The binder covers one face of a helix near the C-terminus of a bacterial STAS domain-containing protein, a surface where acidic side chains lie beside a phenylalanine and several leucines.

Target: MKFTIDKHEKYVIIQPHVELLDGDSAPKIKLEFLLRNSGGQRNIVFDLSHVKDADSSGLRTGLLAHRLCKAAGGVFILACANQRIKNLISVCKLDGVLTVAPNTAEAEDLIFSKELEKDLRGATEEG

Starting nanobody: EVQLVESGGGLVQAGGSLRLFCAASGFTVSDYFMAWLRQAPGKRREWVADIRPSGRAYYADSVKDRFTISRDNAKNTVSLQMNSLKPEDTAIYFCARLDVVRGGGGGGRRLTEIYWGQGTQVTVSS

Computed backbone of the complex, before any changes:
């Protein structure tokens, strides 16, 4: 399975070259998420522009990535999800958990805004 | 010179609403990323919302669907409408101009400078 990987200073965009997010593709995608998380990436954009459909196996892999990014203090964003994938997220009641953006530019803009606190450097993180 | 002056803060009961205003001088608000941040006593500074030259707005999860950032180009002001206020919204609210450039050809953005207002106090009682 092939991925396009676009690395940026504060995030990575990962585009899987598959039409189905299912039990066959999910293990390889999971490995990529674990690799990026172990390398210190906290913000991941998962670009679904090639993906036509997903099952629960594919969505669970997305939930893993969400939890990994959240634990690292960042965000996991699904970009370019088609209507089938959006409907699956809704049916599985994951709208409040998984973050969806219409395209990678919107995902990048959201990451920029969420990173503003860290960019301020003068912000004391003491509660 | 760049100046930002916040107003509209005050004391309000939980569930209530307030509208904050930021009067800008020395620049045109529609040319810049404009933001609201807040800081509760003894806590970290927190991004609340920002609005881009395009007019597109982004919000922190904690305020999404309750707060609305907007601007009035004729008055050169940015405002924050705050609805369904909660005690945890109690903070000093700051208006900011963000100077942002695009990083290399990928469309990424980088903050290069930030200009602050003096802040306005919002207190939400339970």
């Amino acid at each position: 399975m092939k991925f396009t990987i676009d690395k940026h200073e504060k995030y990575v965009i990962i585009q899987p070259h598959v039409e189905l997010l299912d039990g066959d593709s999910a293990p390889k995608i999971k490995l990529e998420f674990l690799l990026r998380n172990s390398g210190g990436q906290r913000n991941i954009v998962f670009d679904l522009s090639h993906v036509k459909d997903a099952d629960s196996s594919g969505l669970r892999t997305g939930l893993l990535a969400h939890r990994l990014c959240k634990a690292a203090g960042g965000v996991f964003i699904l970009a370019c999800a088609n209507q089938r994938i959006k409907n699956l997220i809704s049916v599985c009641k994951l709208d409040g958990v998984l973050t969806v953006a219409p395209n990678t530019a919107e995902a990048e803009d959201l990451i920029f805004s969420k990173e503003l606190e860290k960019d301020l450097r003068g912000a004391t993180e003491e509660g | 010179e760049v100046q930002l002056v916040e107003s509209g803060g005050g004391l309000v009961q939980a569930g209530g609403s307030l509208r904050l205003f930021c009067a800008a001088s020395g620049f045109t608000v529609s040319d810049y990323f404009m933001a609201w941040l807040r800081q509760a006593p003894g806590k970290r500074r927190e991004w609340v919302a920002d609005i881009r030259p395009s007019g597109r707005a982004y919000y922190a999860d904690s305020v999404k669907d309750r707060f609305t950032i907007s601007r009035d180009n004729a008055k050169n002001t940015v405002s924050l409408q705050m609805n369904s206020l909660k005690p945890e919204d109690t903070a000093i609210y700051f208006c900011a101009r963000l100077d942002v450039v695009r990083g290399g050809g990928g469309g990424g953005r980088r903050l290069t400078e930030i200009y602050w207002g003096q802040g306005t106090q919002v207190t939400v009682s339970s």

Residues are numbered sequentially along each chain, not by an antibody scheme. The binder's CDR2 meets target Glu106, Asp109 and Ser113, while CDR1, CDR3 and framework residues cover target Phe112, Leu116 and Leu120. All structures and outcomes here are computed predictions, not measurements.

## Trial 1: p.Tyr58Lys

In CDR2, Tyr58 hydrogen-bonds to target Glu106 and Asp109 and rests against Asp109 and Leu110. With lysine here, predicted binding is greatly reduced from that of the starting design. The variant has no reliably modelled placement, which suggests that a positive charge cannot substitute for the ring, even beside acidic residues.

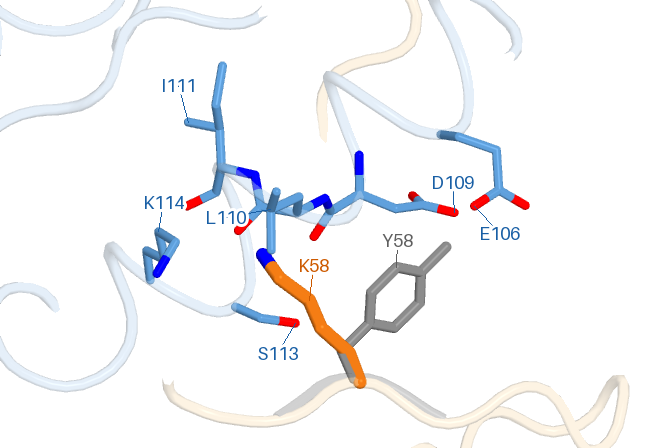
The p.Tyr58Lys variant is laid onto the earlier pose, with the old side chain gray, the new one orange and target residues, including Glu106, Asp109 and Leu110, blue. Only one of the repeated predictions is pictured each time, with dashes for its possible hydrogen bonds; only those that persist from model to model count as bonds in the text.

## Trial 2: p.Gly108Asp

Gly108 in CDR3 only grazes target Tyr11 and Glu108. The modelled interface improves with aspartate, and this variant becomes the running best. Asp108 lies against target His8 and hydrogen-bonds to it and to the backbone of Glu9. These bonds apparently outweigh both the nearby negative charge of Glu9 and the loss of packing between binder Leu111 and target Phe112.

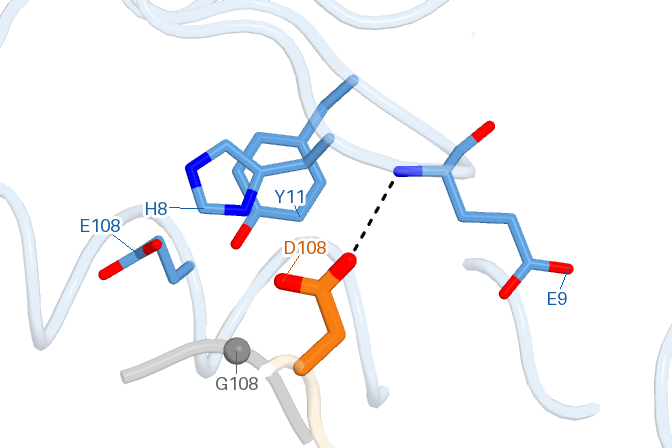
The p.Gly108Asp replacement is shown with target His8, Glu9, Tyr11 and Glu108.

## Trial 3: p.Leu111Tyr

Leu111 in CDR3 now makes only glancing contact with target Phe112, Leu116, Asp119 and Leu120. The tyrosine variant is expected to be a much weaker binder than the running best. Its ring does settle against target Leu116 and Asp119, so the contacts do not explain the loss.

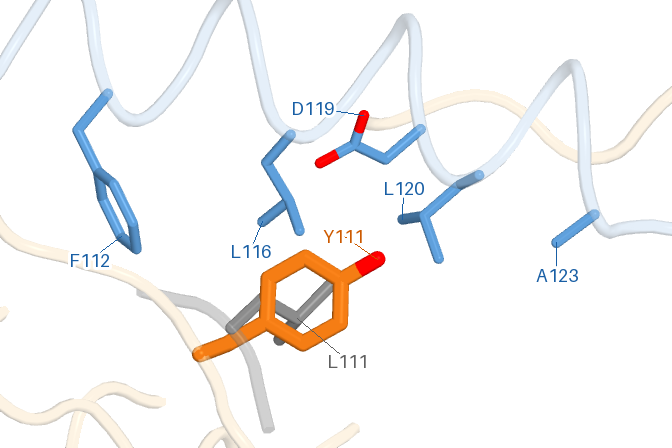
Target Phe112, Leu116, Asp119 and Leu120 are drawn around p.Leu111Tyr.

## Trial 4: p.Asp108Asn

Binder Asp108 packs against target His8 and bonds to it and to the Glu9 backbone. Predicted binding is reduced with asparagine, its neutral counterpart. Only the hydrogen bond to His8 survives, suggesting that relief from charge repulsion is worth less than the lost contacts.

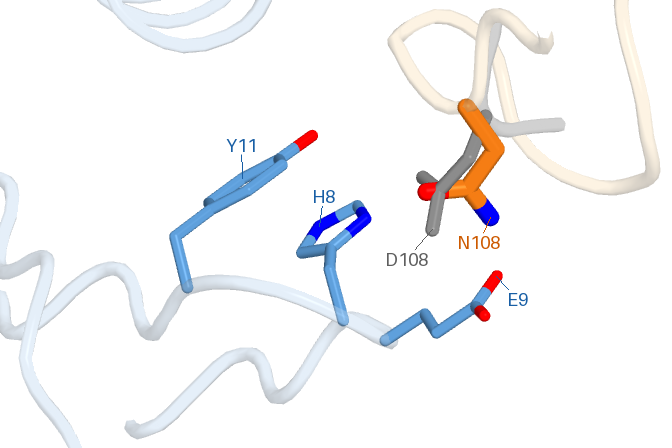
The p.Asp108Asn replacement appears beside target His8, Glu9 and Tyr11.

## Trial 5: p.Arg52Leu

Arg52 in CDR2 holds target Asp109 through a salt bridge, packing and a bond to its backbone, and also hydrogen-bonds to Ser113. The modelled interface deteriorates sharply with leucine. Leu52 touches target Asp109 and Leu110 but cannot supply the polar bonds, which is the likely cause. Other contacts shift too: binder Trp47 trades packing on target Ser113 and Lys114 for Glu117 and Leu120, while target Asp109 gains contact with binder Phe33 and loses its bond to binder Tyr58.

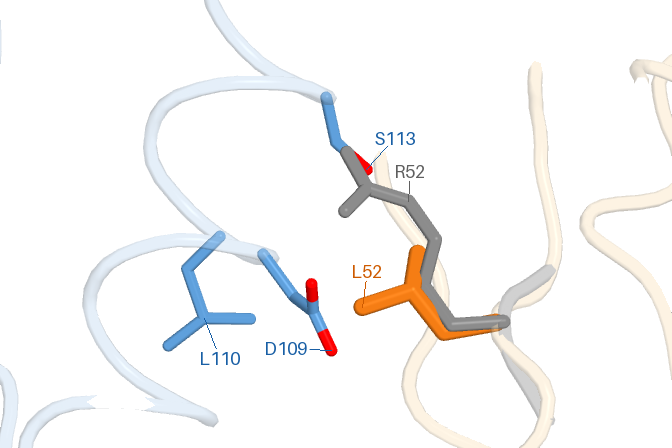
For p.Arg52Leu, the old binder is laid onto the new pose beside target Asp109, Leu110 and Ser113.

## Trial 6: p.Asp50Pro

Asp50 in CDR2 forms a hydrogen bond with target Ser113. Proline is expected to make a far weaker binder, and no dependable pose emerges. Its side chain cannot form that bond, and its ring may also distort the strand leading into the loop.

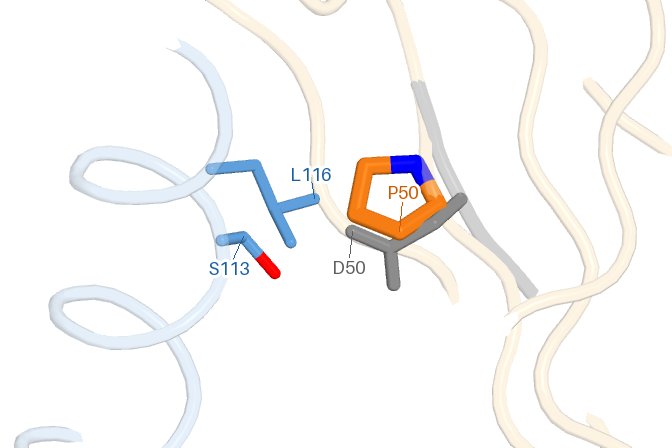
The p.Asp50Pro variant is laid onto the earlier pose near target Ser113 and Leu116.

## Trial 7: p.Arg109Trp

The binder's Arg109, in CDR3, forms a salt bridge with target Asp109 and leans on Phe112. With tryptophan, predicted binding is greatly reduced, and the binder's placement becomes uncertain. The rigid, uncharged ring cannot keep the salt bridge and may fit poorly where a flexible side chain lay.

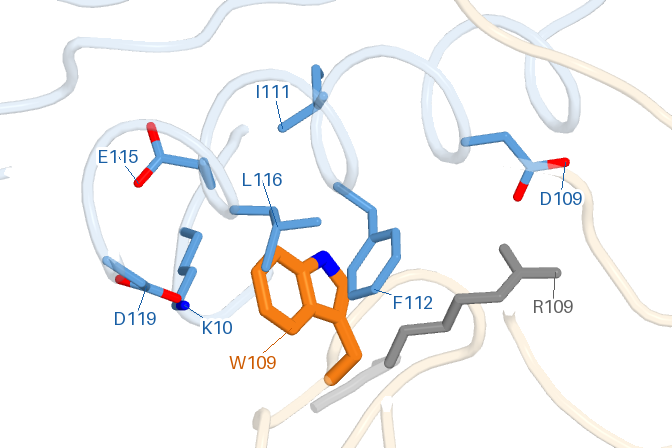
The p.Arg109Trp replacement is shown with target residues including Asp109, Phe112 and Leu116.

## Trial 8: p.Asp108His

Histidine replaces binder Asp108, the partner of target His8 and the Glu9 backbone. The modelled interface deteriorates relative to the running best. His108 keeps both the packing and the hydrogen bond with target His8, so the missing bond to the Glu9 backbone is the probable cost.

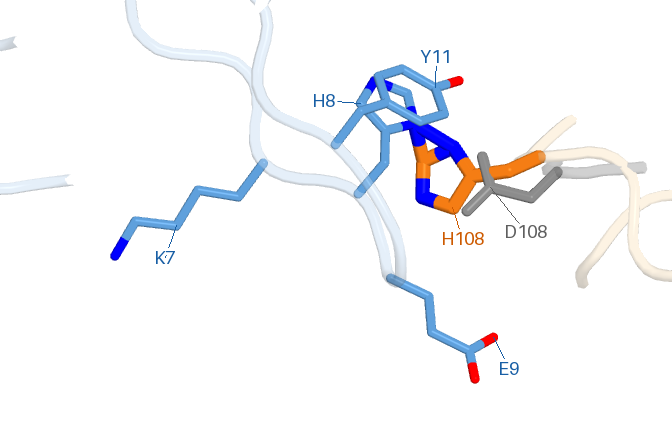
Target Lys7, His8, Glu9 and Tyr11 are drawn around p.Asp108His.

## Trial 9: p.Leu111Asp

Binder Leu111 sits at the fringe of target Phe112, Leu116, Asp119 and Leu120. Aspartate here is expected to give a much weaker binder. The complex cannot be modelled with confidence, but a carboxylate plausibly suits neither the hydrophobic residues nor Asp119. Since tyrosine also fares badly, the position may prefer a moderately sized aliphatic side chain.

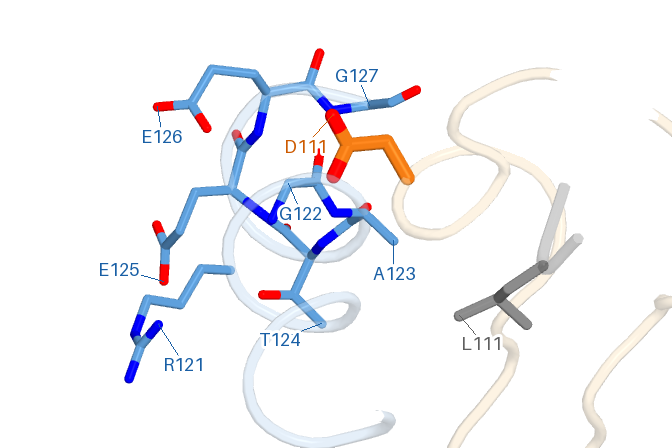
The p.Leu111Asp variant is laid onto the earlier pose, with target Arg121 through Gly127 drawn.

## Trial 10: p.Tyr58Arg

In the running best, Tyr58 hydrogen-bonds to target Asp109 and lies against Asp109 and Leu110. Predicted binding is greatly reduced by arginine, with no trustworthy pose. As with lysine, the likely lesson is that this site needs the aromatic ring's fit more than a complementary charge.

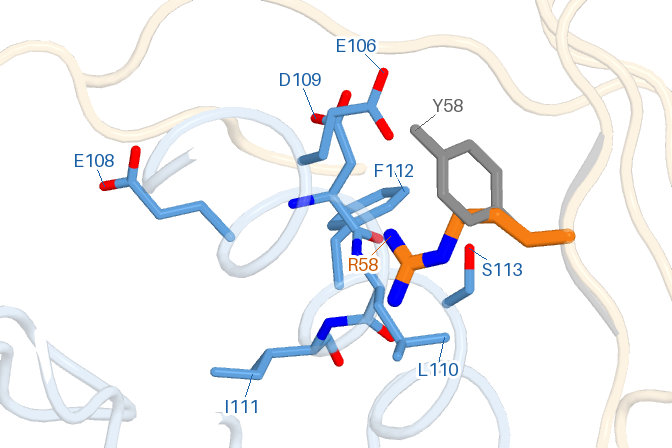
The p.Tyr58Arg variant is laid onto the earlier pose near target Glu106, Asp109 and Leu110.

## Trial 11: p.Asp108Ser

Serine shortens the binder side chain that reaches target His8 and the Glu9 backbone. This variant is expected to be a weaker binder than the running best. Ser108 merely brushes both residues, probably because it is too short to bond with them.

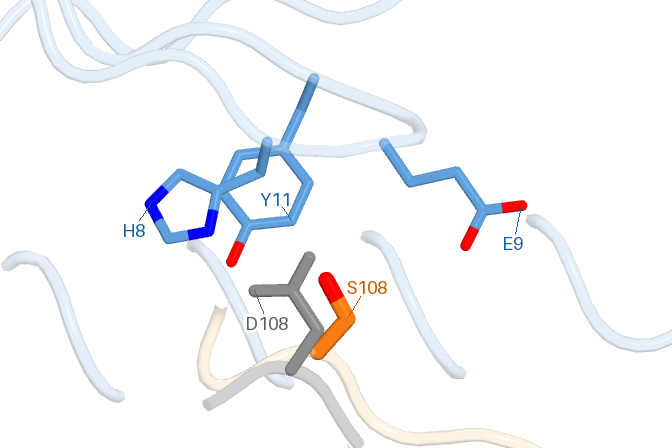
The p.Asp108Ser replacement appears with target His8, Glu9 and Tyr11.

## Trial 12: p.Leu98Asp

Leu98, at the start of CDR3, rests on target Leu116. The modelled interface deteriorates severely with aspartate, leaving no credible placement for the binder. Burying a charge against leucine would cost its hydration and offer no polar partner in return, which may explain the result.

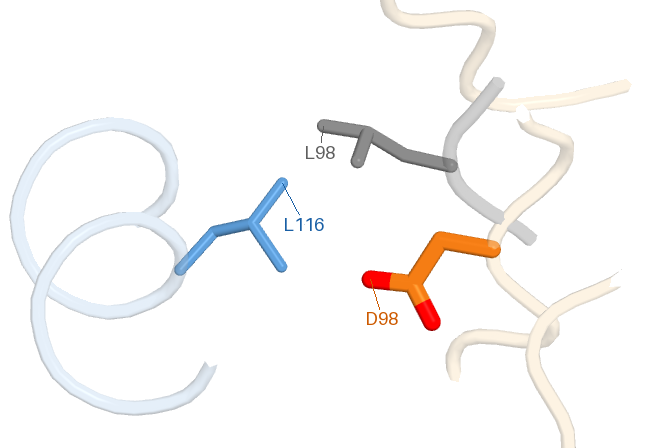
The p.Leu98Asp replacement is shown beside target Leu116.

## Trial 13: p.Ile114Val

Ile114, near the end of CDR3, contacts target Leu120. Predicted binding is improved with valine, which joins Asp108 in the running best. Val114 keeps the contact, and binder Leu111 now packs against Leu120 as well. Removing one carbon may let the two side chains close around the target leucine.

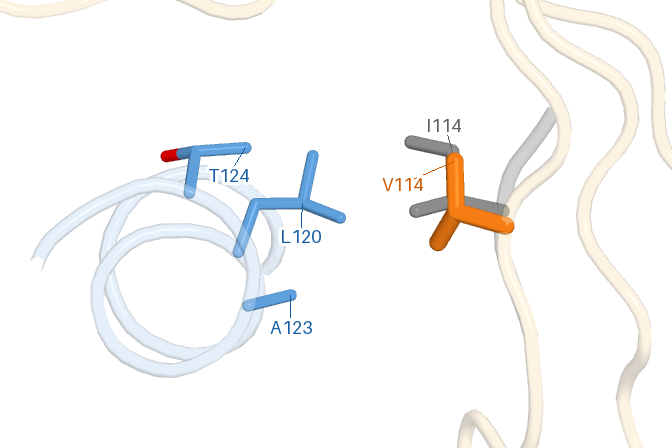
Target Leu120, Ala123 and Thr124 are drawn near p.Ile114Val.

## Trial 14: p.Asp108Tyr

Binder Asp108 still bonds to target His8 and the Glu9 backbone. With tyrosine in its place, the design is expected to be a much weaker binder than the running best. The ring lies against both residues but hydrogen-bonds to neither. A new backbone hydrogen bond from binder Gly107 to target Tyr11 apparently cannot make up the difference.

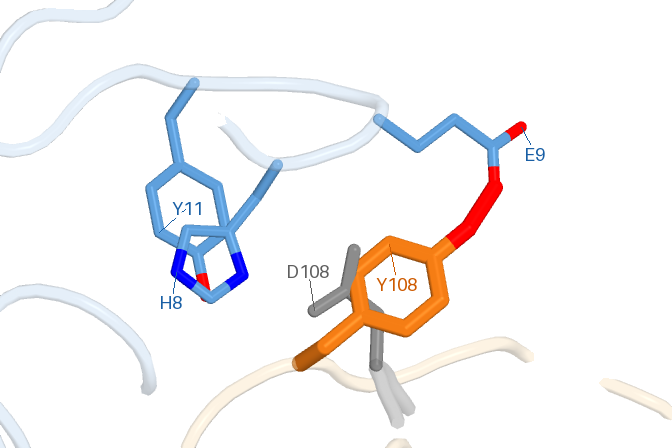
The p.Asp108Tyr replacement is shown with target His8, Glu9 and Tyr11.

## Trial 15: p.Phe33Met

Phe33 in CDR1 sits against target Phe112. The modelled interface improves with methionine, and the replacement is kept. Met33 preserves that contact, while binder Arg109 gains packing on target Asp109 and a hydrogen bond to the backbone of target Glu108. The more flexible side chain may leave the arginine room to settle.

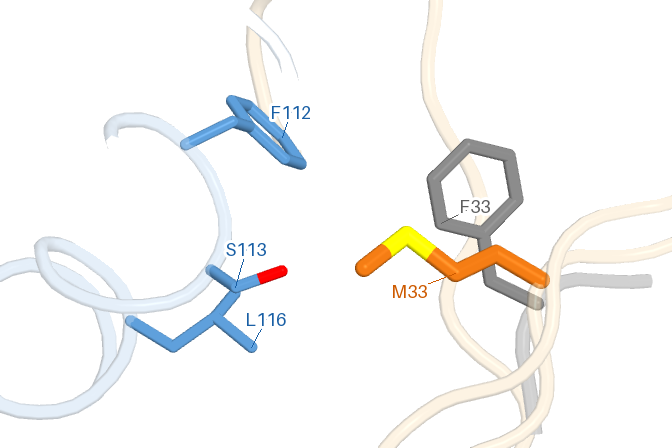
The p.Phe33Met replacement appears beside target Phe112, Ser113 and Leu116.

## What the target wants from a binder

The best design of the series combines p.Phe33Met, p.Gly108Asp and p.Ile114Val. Its interface is modelled with confidence, and it is expected to be a much stronger binder than the starting nanobody.

Best design: EVQLVESGGGLVQAGGSLRLFCAASGFTVSDYMMAWLRQAPGKRREWVADIRPSGRAYYADSVKDRFTISRDNAKNTVSLQMNSLKPEDTAIYFCARLDVVRGGGGGDRRLTEVYWGQGTQVTVSS

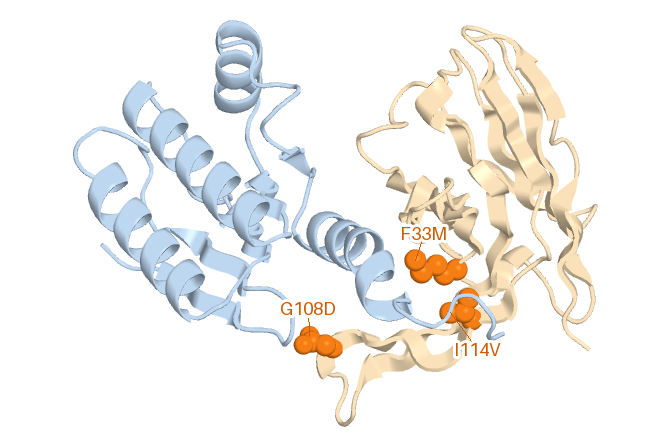
The whole final complex is shown with the target pale blue, the binder pale orange and the side chains of Met33, Asp108 and Val114 as orange spheres.

Around target Asp109 and Ser113, the predictions favor a precise polar network: arginines at binder positions 52 and 109, aspartate at 50 and tyrosine at 58. At the target's His8 and Glu9 loop, they favor aspartate at binder position 108, the only residue tried that bonds to both His8 and the Glu9 backbone.

Along target Phe112, Leu116 and Leu120, they favor nonpolar side chains of moderate size, namely binder Met33, Leu98, Leu111 and Val114. Binder Trp47, Val100 and Trp116 add packing, and Arg56 and Asp61 form salt bridges with target Glu106 and Lys114 respectively, though no trial tests these positions.

In the binder, the predictions argue against aspartate at 98 or 111, tyrosine at 108 or 111, proline at 50 and hydrophobic replacements for the arginines at 52 and 109. They also disfavor trading Tyr58 for a positive charge, however acidic the neighboring target surface looks.